# Shaping a minibinder for a glutathione transferase

A phenylalanine ring stands out from a largely hydrophobic, helical surface on the glutathione transferase of Hortaea werneckii. That surface is the target of a 70-residue minibinder. All structures and outcomes described here are computed, and none has been tested in the laboratory.

Target sequence: MSTASISLPVLTIPLYYVLAVYPHGHASVIASKGNPKQLDNRNPKSSTMADSLRKRLSARELAAYERAESCHRNHLENMPLFVAAVLVGLLVEQRAGEGAIGLSAFCTGWMVIRSLYTANYIVTETQKWSYVRSLLYFAGTGWAFLTFYRAATVLGN

Starting binder: SKISDKELLILIRIVLAQQARQFAAYIEEEEESGEEDDPFDRLFGPAGHSLLFMIMVLEVIRAYKRKEEQ

This is the structural model for those sequences.
Amino acid sequence: MSTASISLPVLTIPLYYVLAVYPHGHASVIASKGNPKQLDNRNPKSSTMADSLRKRLSARELAAYERAESCHRNHLENMPLFVAAVLVGLLVEQRAGEGAIGLSAFCTGWMVIRSLYTANYIVTETQKWSYVRSLLYFAGTGWAFLTFYRAATVLGN
Amino acid sequence: SKISDKELLILIRIVLAQQARQFAAYIEEEEESGEEDDPFDRLFGPAGHSLLFMIMVLEVIRAYKRKEEQ
């Protein structure tokens, strides 16, 4: 437990970046079959890369690679939402007081939900667990929109 | 505070601009595919999600500016 005062919301931005990049690293390991020298890093998202992987990887390995890359893309697509929620929350809580809209709780919850989201993407192969993944996605996103709503309400007073 | 309101607003606007570019990319992608004419898919898909996000951020900025004018 930290004895120093650290801005938890600010800290979660780089922590979320690390979480977001992790699935890409995992995908790279799958693509190399554990040997990084086999990767062509010049254009790792090209269709030529995808064709090469289809020839080298088993169907299961290719599916795992594709899930990891989809997870990575989803994180990147939603990183602006999270960063905006943090910045808006800081703006509001600097005026209205720490905890006024529950920014620290949101940041903690986002990190937990997205960690579970990532684990679900990497580990599960069944369709029913993909529905849990969607629930986690909407829970995190819904909480972010609630945070924006709370911010607008506090500023409106 | 360690980060001024002015600096936060600049950063928020930068994120909003990035999201606007991403929204444009989603719309272009849907036009090329020809599969995204279903209003339900638009509303709950990436473009609708991106639009809602931008609207919410804009509403917060407007609320902040009204408060500042008082």

The phenylalanine is the target's F145. In the starting design, binder helix 3 lays H49, L52, F53 and M56 against it, then runs on toward target L155. Binder helix 1 covers target L87, V88 and L91 with leucine and isoleucine side chains, and the loop before it forms a backbone hydrogen bond to target Q94. Each trial makes one mutation in the current lead, meaning the best design so far.

## Trial 1: H49L

Q: What happens when H49, in binder helix 3, becomes leucine?

A: The variant is expected to be a stronger binder and becomes the current lead. The histidine hydrogen-bonds to target Y137 and rests against Y137, T141 and F145, while leucine only grazes Y137, F138 and F145. Elsewhere, binder Q22 gains a hydrogen bond to the backbone of target E77. The benefit may come from that new bond, or from no longer burying a polar ring among mostly nonpolar neighbours.

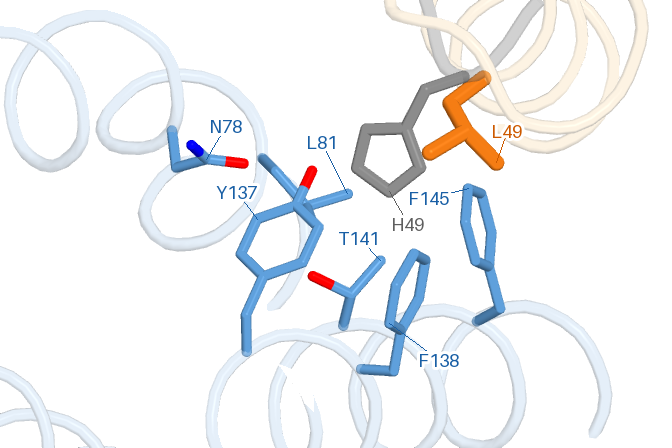
H49L, with the old side chain in gray, the new one in orange and target residues, including Y137, F138 and F145, in blue. In every panel, a dashed line is a polar contact in that particular model; only those that persist from model to model count as bonds in the text.

## Trial 2: D5P

Q: How does proline do in place of D5, early in binder helix 1?

A: A much weaker binder is expected, so D5 stays. In the current lead, the aspartate lies against target L91 and forms a salt bridge with R95. Proline makes no lasting contact, the binder shifts position, and its K2 loses touch with target Q94. Losing the charge and constraining the backbone may both unsettle this end of the helix.

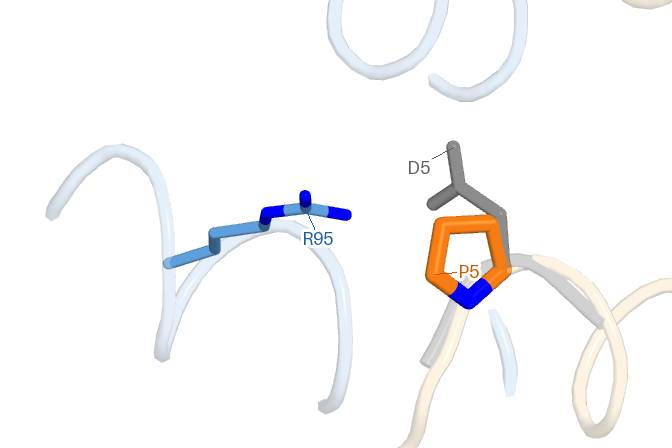
D5P near target R95, with the old binder superimposed on the new pose.

## Trial 3: Q22D

Q: What follows from changing Q22 in binder helix 1 to aspartate?

A: This design is expected to be a far weaker binder and is dropped. Glutamine leans on target E77 and hydrogen-bonds to its backbone, whereas aspartate merely brushes P80. Binder K2 also loses its contact with target Q94. Aspartate is shorter and lacks the amide hydrogen-bond donor, and its negative charge probably sits poorly near a glutamate.

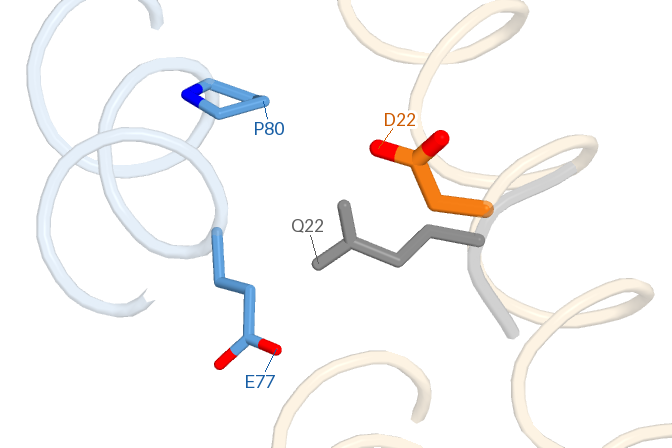
Q22D beside target E77 and P80.

## Trial 4: K67S

Q: What does serine do in place of K67, near the end of binder helix 3?

A: The expected binding is about the same, and the current lead keeps K67. Lysine's faint contacts with target L155 and N157 give way to a hydrogen bond from serine to R95. Binder Y26 also gains one to target E77. Such bonds may add little when water could satisfy the same groups.

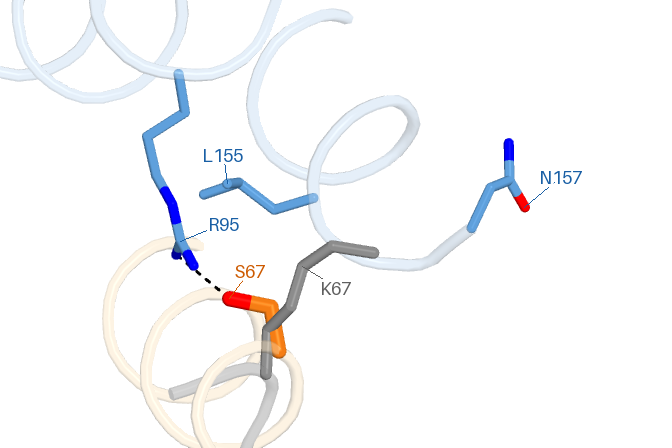
K67S with target R95, L155 and N157.

## Trial 5: A63F

Q: How does the design fare with phenylalanine replacing A63 in binder helix 3?

A: It is expected to be a much weaker binder, and the mutation is discarded. Alanine sits against target L155, but with phenylalanine the binder cannot be placed reliably on the target. A rigid aromatic ring may fit this spot poorly, though there are no dependable new contacts to confirm that.

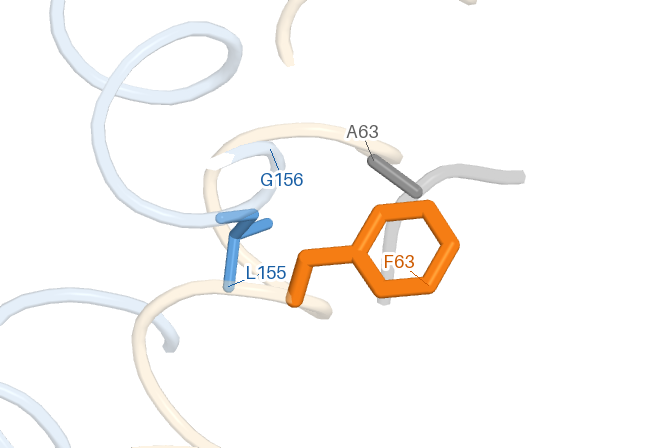
A63F near target L155 and G156, with the variant superimposed on the earlier design's pose.

## Trial 6: Y26H

Q: What is the effect of exchanging Y26 in binder helix 1 for histidine?

A: The prediction is for a far weaker binder, so tyrosine remains. Its light touch on target E77 disappears, and histidine finds no regular partner. Meanwhile, binder Q22 gains contact with target P80, and binder E68 forms a salt bridge with target R95. These changes do not explain so large a setback.

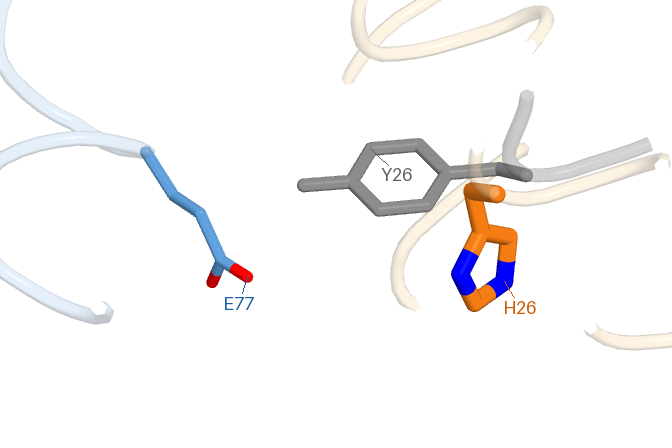
Y26H beside target E77.

## Trial 7: L11R

Q: What if L11, in binder helix 1, becomes arginine?

A: L11R is expected to make a much weaker binder and is not kept. The leucine nestles against target L87, while the arginine variant has no well-defined position on the target. A likely reason is the cost of bringing a charged group onto a hydrophobic patch.

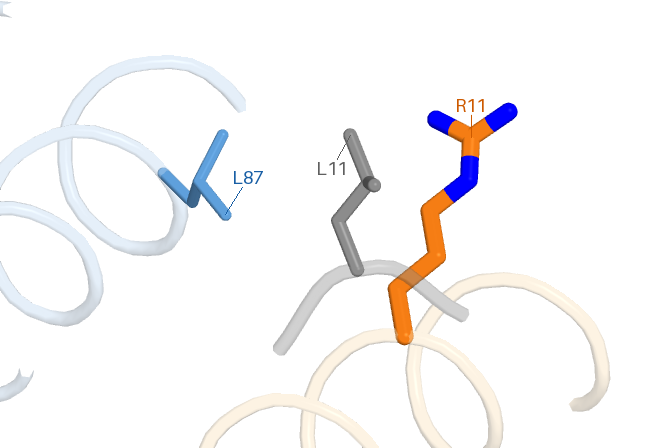
L11R next to target L87.

## Trial 8: I12V

Q: What comes of replacing I12 in binder helix 1 with valine?

A: The result is expected to be a far weaker binder, and I12 is retained. Isoleucine fits against target L87 and V88; with valine, the arrangement of the complex becomes uncertain. Both side chains are hydrophobic and branched, which suggests that the reach of isoleucine's extra carbon matters here.

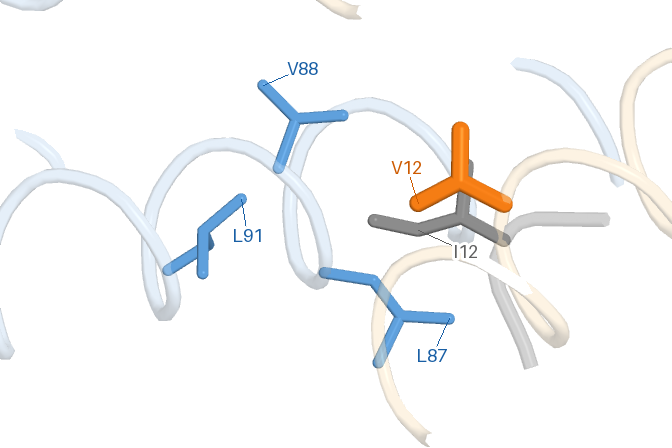
I12V with target L87, V88 and L91.

## Trial 9: L52M

Q: How does methionine compare with L52 in binder helix 3?

A: The two are expected to give similarly strong binders, so the current lead stands. Either side chain rests on target F145, and in the variant binder Y26 also settles against target E77. The phenylalanine seems to accept either nonpolar partner.

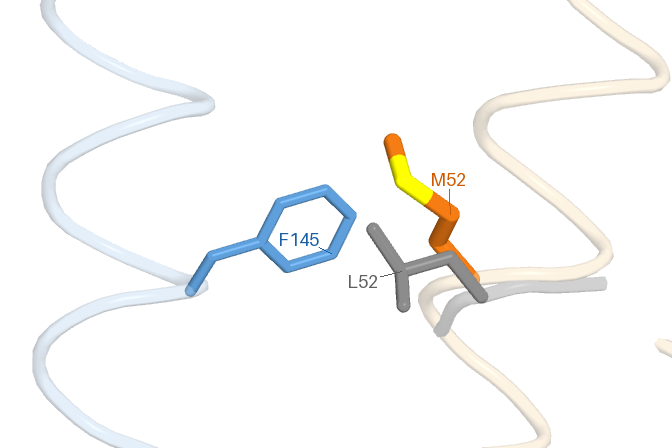
L52M against target F145.

## Trial 10: I3T

Q: What happens when I3, in the binder's opening loop, becomes threonine?

A: A far weaker binder is predicted, and isoleucine stays. I3 hydrogen-bonds through its backbone to target Q94, and the threonine variant yields no trustworthy placement. Threonine has the same backbone groups, so that bond alone does not explain the result. The larger, nonpolar side chain may help hold the loop in position.

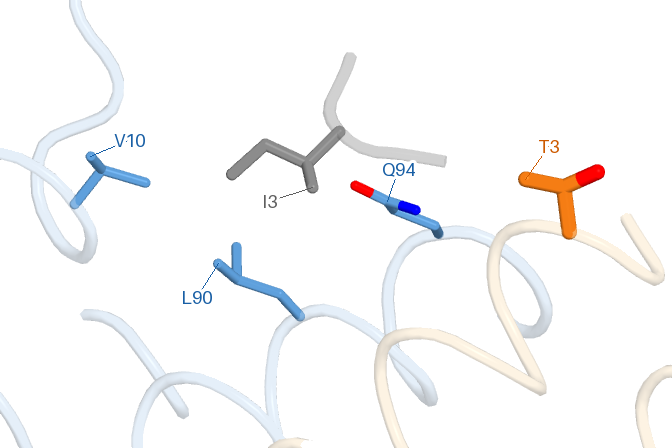
I3T near target V10, L90 and Q94, with the variant overlaid on the earlier design's pose.

## Trial 11: S1D

Q: What does aspartate do in place of S1, the binder's first residue?

A: The variant is expected to be a weaker binder and is set aside. Neither serine nor aspartate keeps a persistent contact with the target. The mutation adds a negative charge to the loop, but the contacts offer no explanation for the decline.

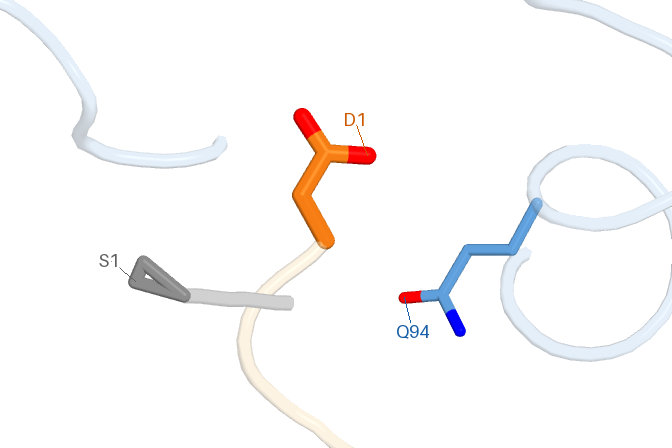
S1D and target Q94, with the old binder overlaid on the new pose.

## Trial 12: K2H

Q: How does the design respond when K2, in the same binder loop, becomes histidine?

A: It is expected to be neither a stronger nor a weaker binder, and K2 is kept. Lysine lies along target Q94, which histidine only skims. Close contact from this side chain therefore appears to contribute little.

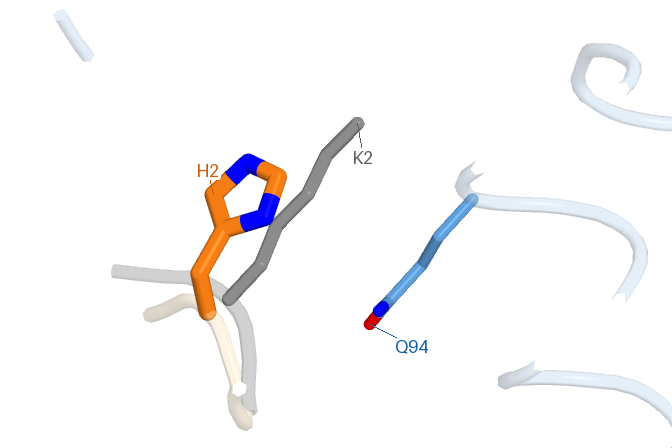
K2H beside target Q94.

## Trial 13: K67Q

Q: What about glutamine in place of K67 in binder helix 3?

A: Predicted binding strength hardly moves, leaving the current lead as it is. Like serine, glutamine trades the light contacts with target L155 and N157 for a hydrogen bond to R95. Binder E68 also gains a salt bridge to that arginine. The position seems to tolerate polar side chains of quite different lengths.

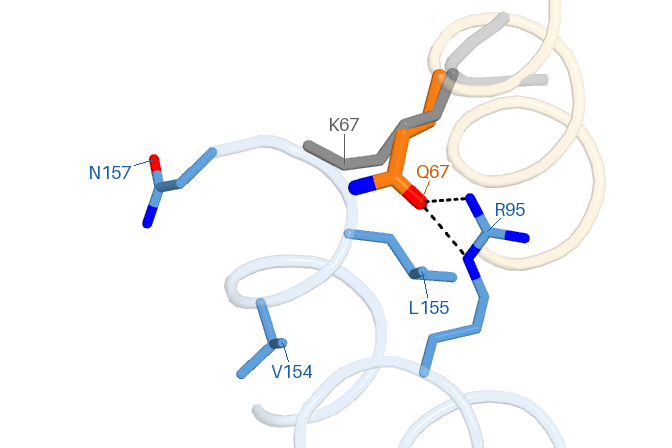
K67Q with target R95, V154, L155 and N157.

## Trial 14: A63R

Q: What results from putting arginine in place of A63 in binder helix 3?

A: A stronger binder is expected, and this design, carrying both H49L and A63R, becomes the current lead. Alanine meets only target L155. Arginine stretches across A152, L155 and G156 and hydrogen-bonds to the backbone of A152. Binder K67 also gains a backbone hydrogen bond to target R95.

Size alone, then, is unlikely to explain the phenylalanine result at this position. Arginine's flexible stem can probably follow the surface while its tip reaches a carbonyl near the end of the target helix, a combination that a rigid, nonpolar ring cannot offer.

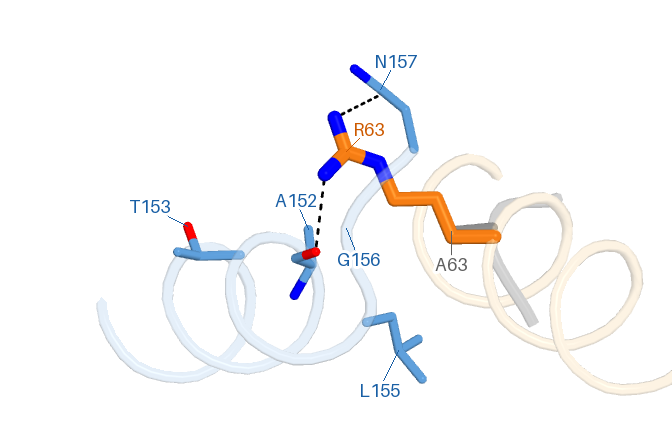
A63R among target A152, T153, L155, G156 and N157.

## Trial 15: L9M

Q: What changes when L9, in binder helix 1, becomes methionine?

A: The variant is expected to bind about as strongly as the current lead and is not adopted. Methionine touches target L91 more lightly than leucine does, while binder I12 gains contact with L91. One change may offset the other.

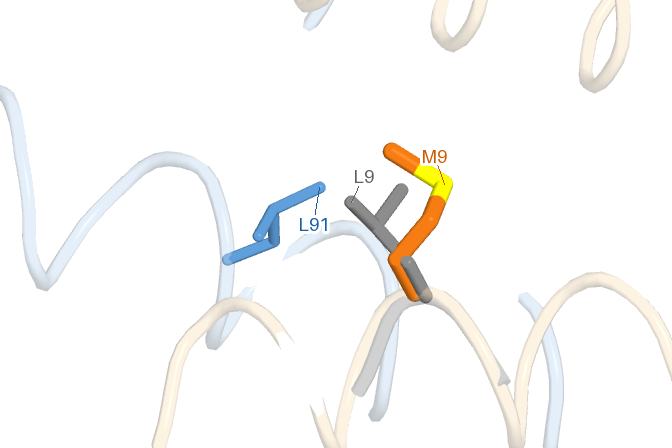
L9M next to target L91.

## Trial 16: L52M

Q: How does L52M, in binder helix 3, do with R63 now present?

A: Again, a binder of similar strength is expected, and leucine stays. Methionine preserves the contact with target F145, and binder Y26 once more comes to rest on target E77. The arginine farther along the helix does not seem to alter what this position accepts.

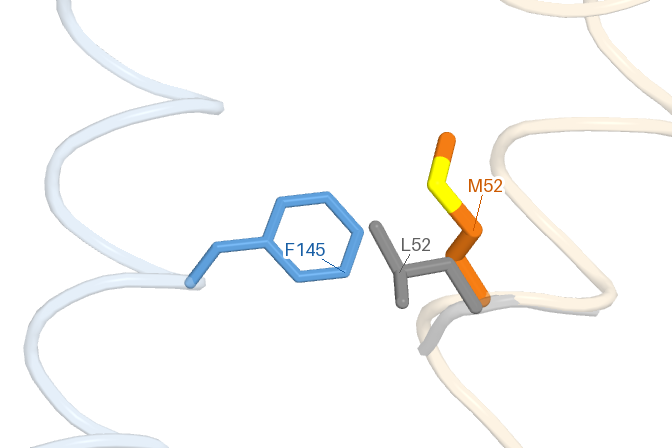
L52M beside target F145.

## Trial 17: F53M

Q: What is the effect of methionine in place of F53 in binder helix 3?

A: Expected binding is essentially unchanged, so F53 remains. The ring spans target P80, L81, A84, F145 and F148, of which methionine keeps L81, F145 and F148. Binder V15 gains contact with target V83, and binder V57 with target V88. These adjustments may make up for the smaller footprint.

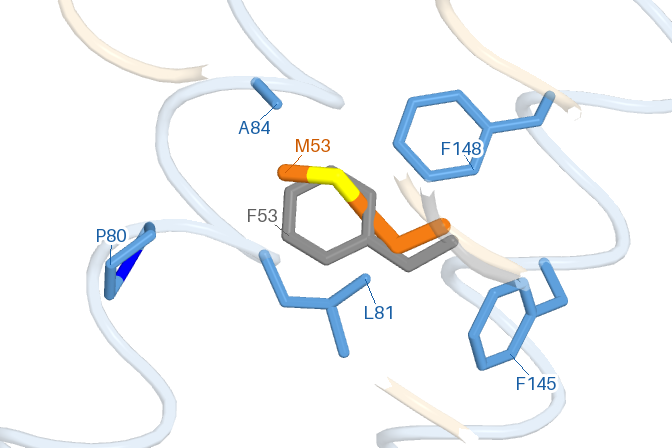
F53M among target P80, L81, A84, F145 and F148.

## The final design

The best design overall comes from trial 14 and carries H49L and A63R. It is expected to be a much stronger binder than the starting design, and its interface is predicted with confidence.

Final binder: SKISDKELLILIRIVLAQQARQFAAYIEEEEESGEEDDPFDRLFGPAGLSLLFMIMVLEVIRRYKRKEEQ

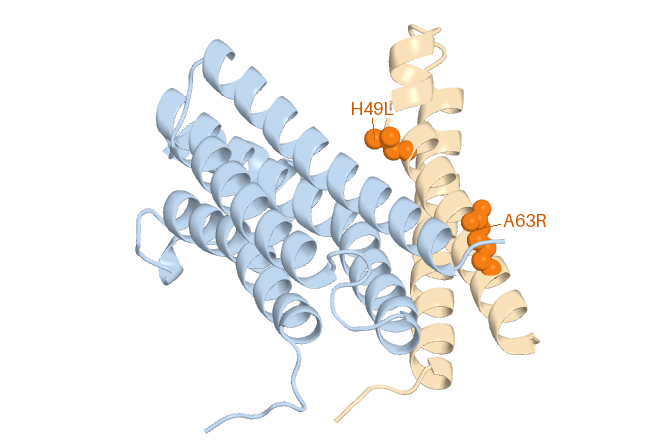
The final complex, with the target in pale blue, the binder in pale orange and the side chains changed by H49L and A63R as orange spheres.

## What this target wants from a binder

The predictions favor a hydrophobic core spread over two binder helices. On helix 1, L8, L9, L11, I12 and V15 cover the target surface from P80 to L91. On helix 3, L52, F53, M56 and V57 gather around target F145 and F148, while V60 and Y64 extend the contact toward A152 and L155. Methionine is tolerated at binder positions 9, 52 and 53, and leucine is preferred to histidine at 49.

Around that core, the predictions favor polar side chains that can donate hydrogen bonds to the target's backbone: binder Q22 to E77, and binder R63 to A152. They also favor keeping binder I3 and D5 near target Q94 and R95, and tyrosine at position 26. Binder positions 2 and 67 accept the polar replacements tried, although an extra hydrogen bond from 67 brings no predicted gain.

The changes to avoid, as modelled, are arginine at binder position 11, the shorter valine at 12, aspartate at 22, phenylalanine at 63, proline at 5 and threonine at 3. Histidine at 26 and, to a lesser degree, aspartate at 1 are also disfavored, even though those positions have little or no direct contact with the target.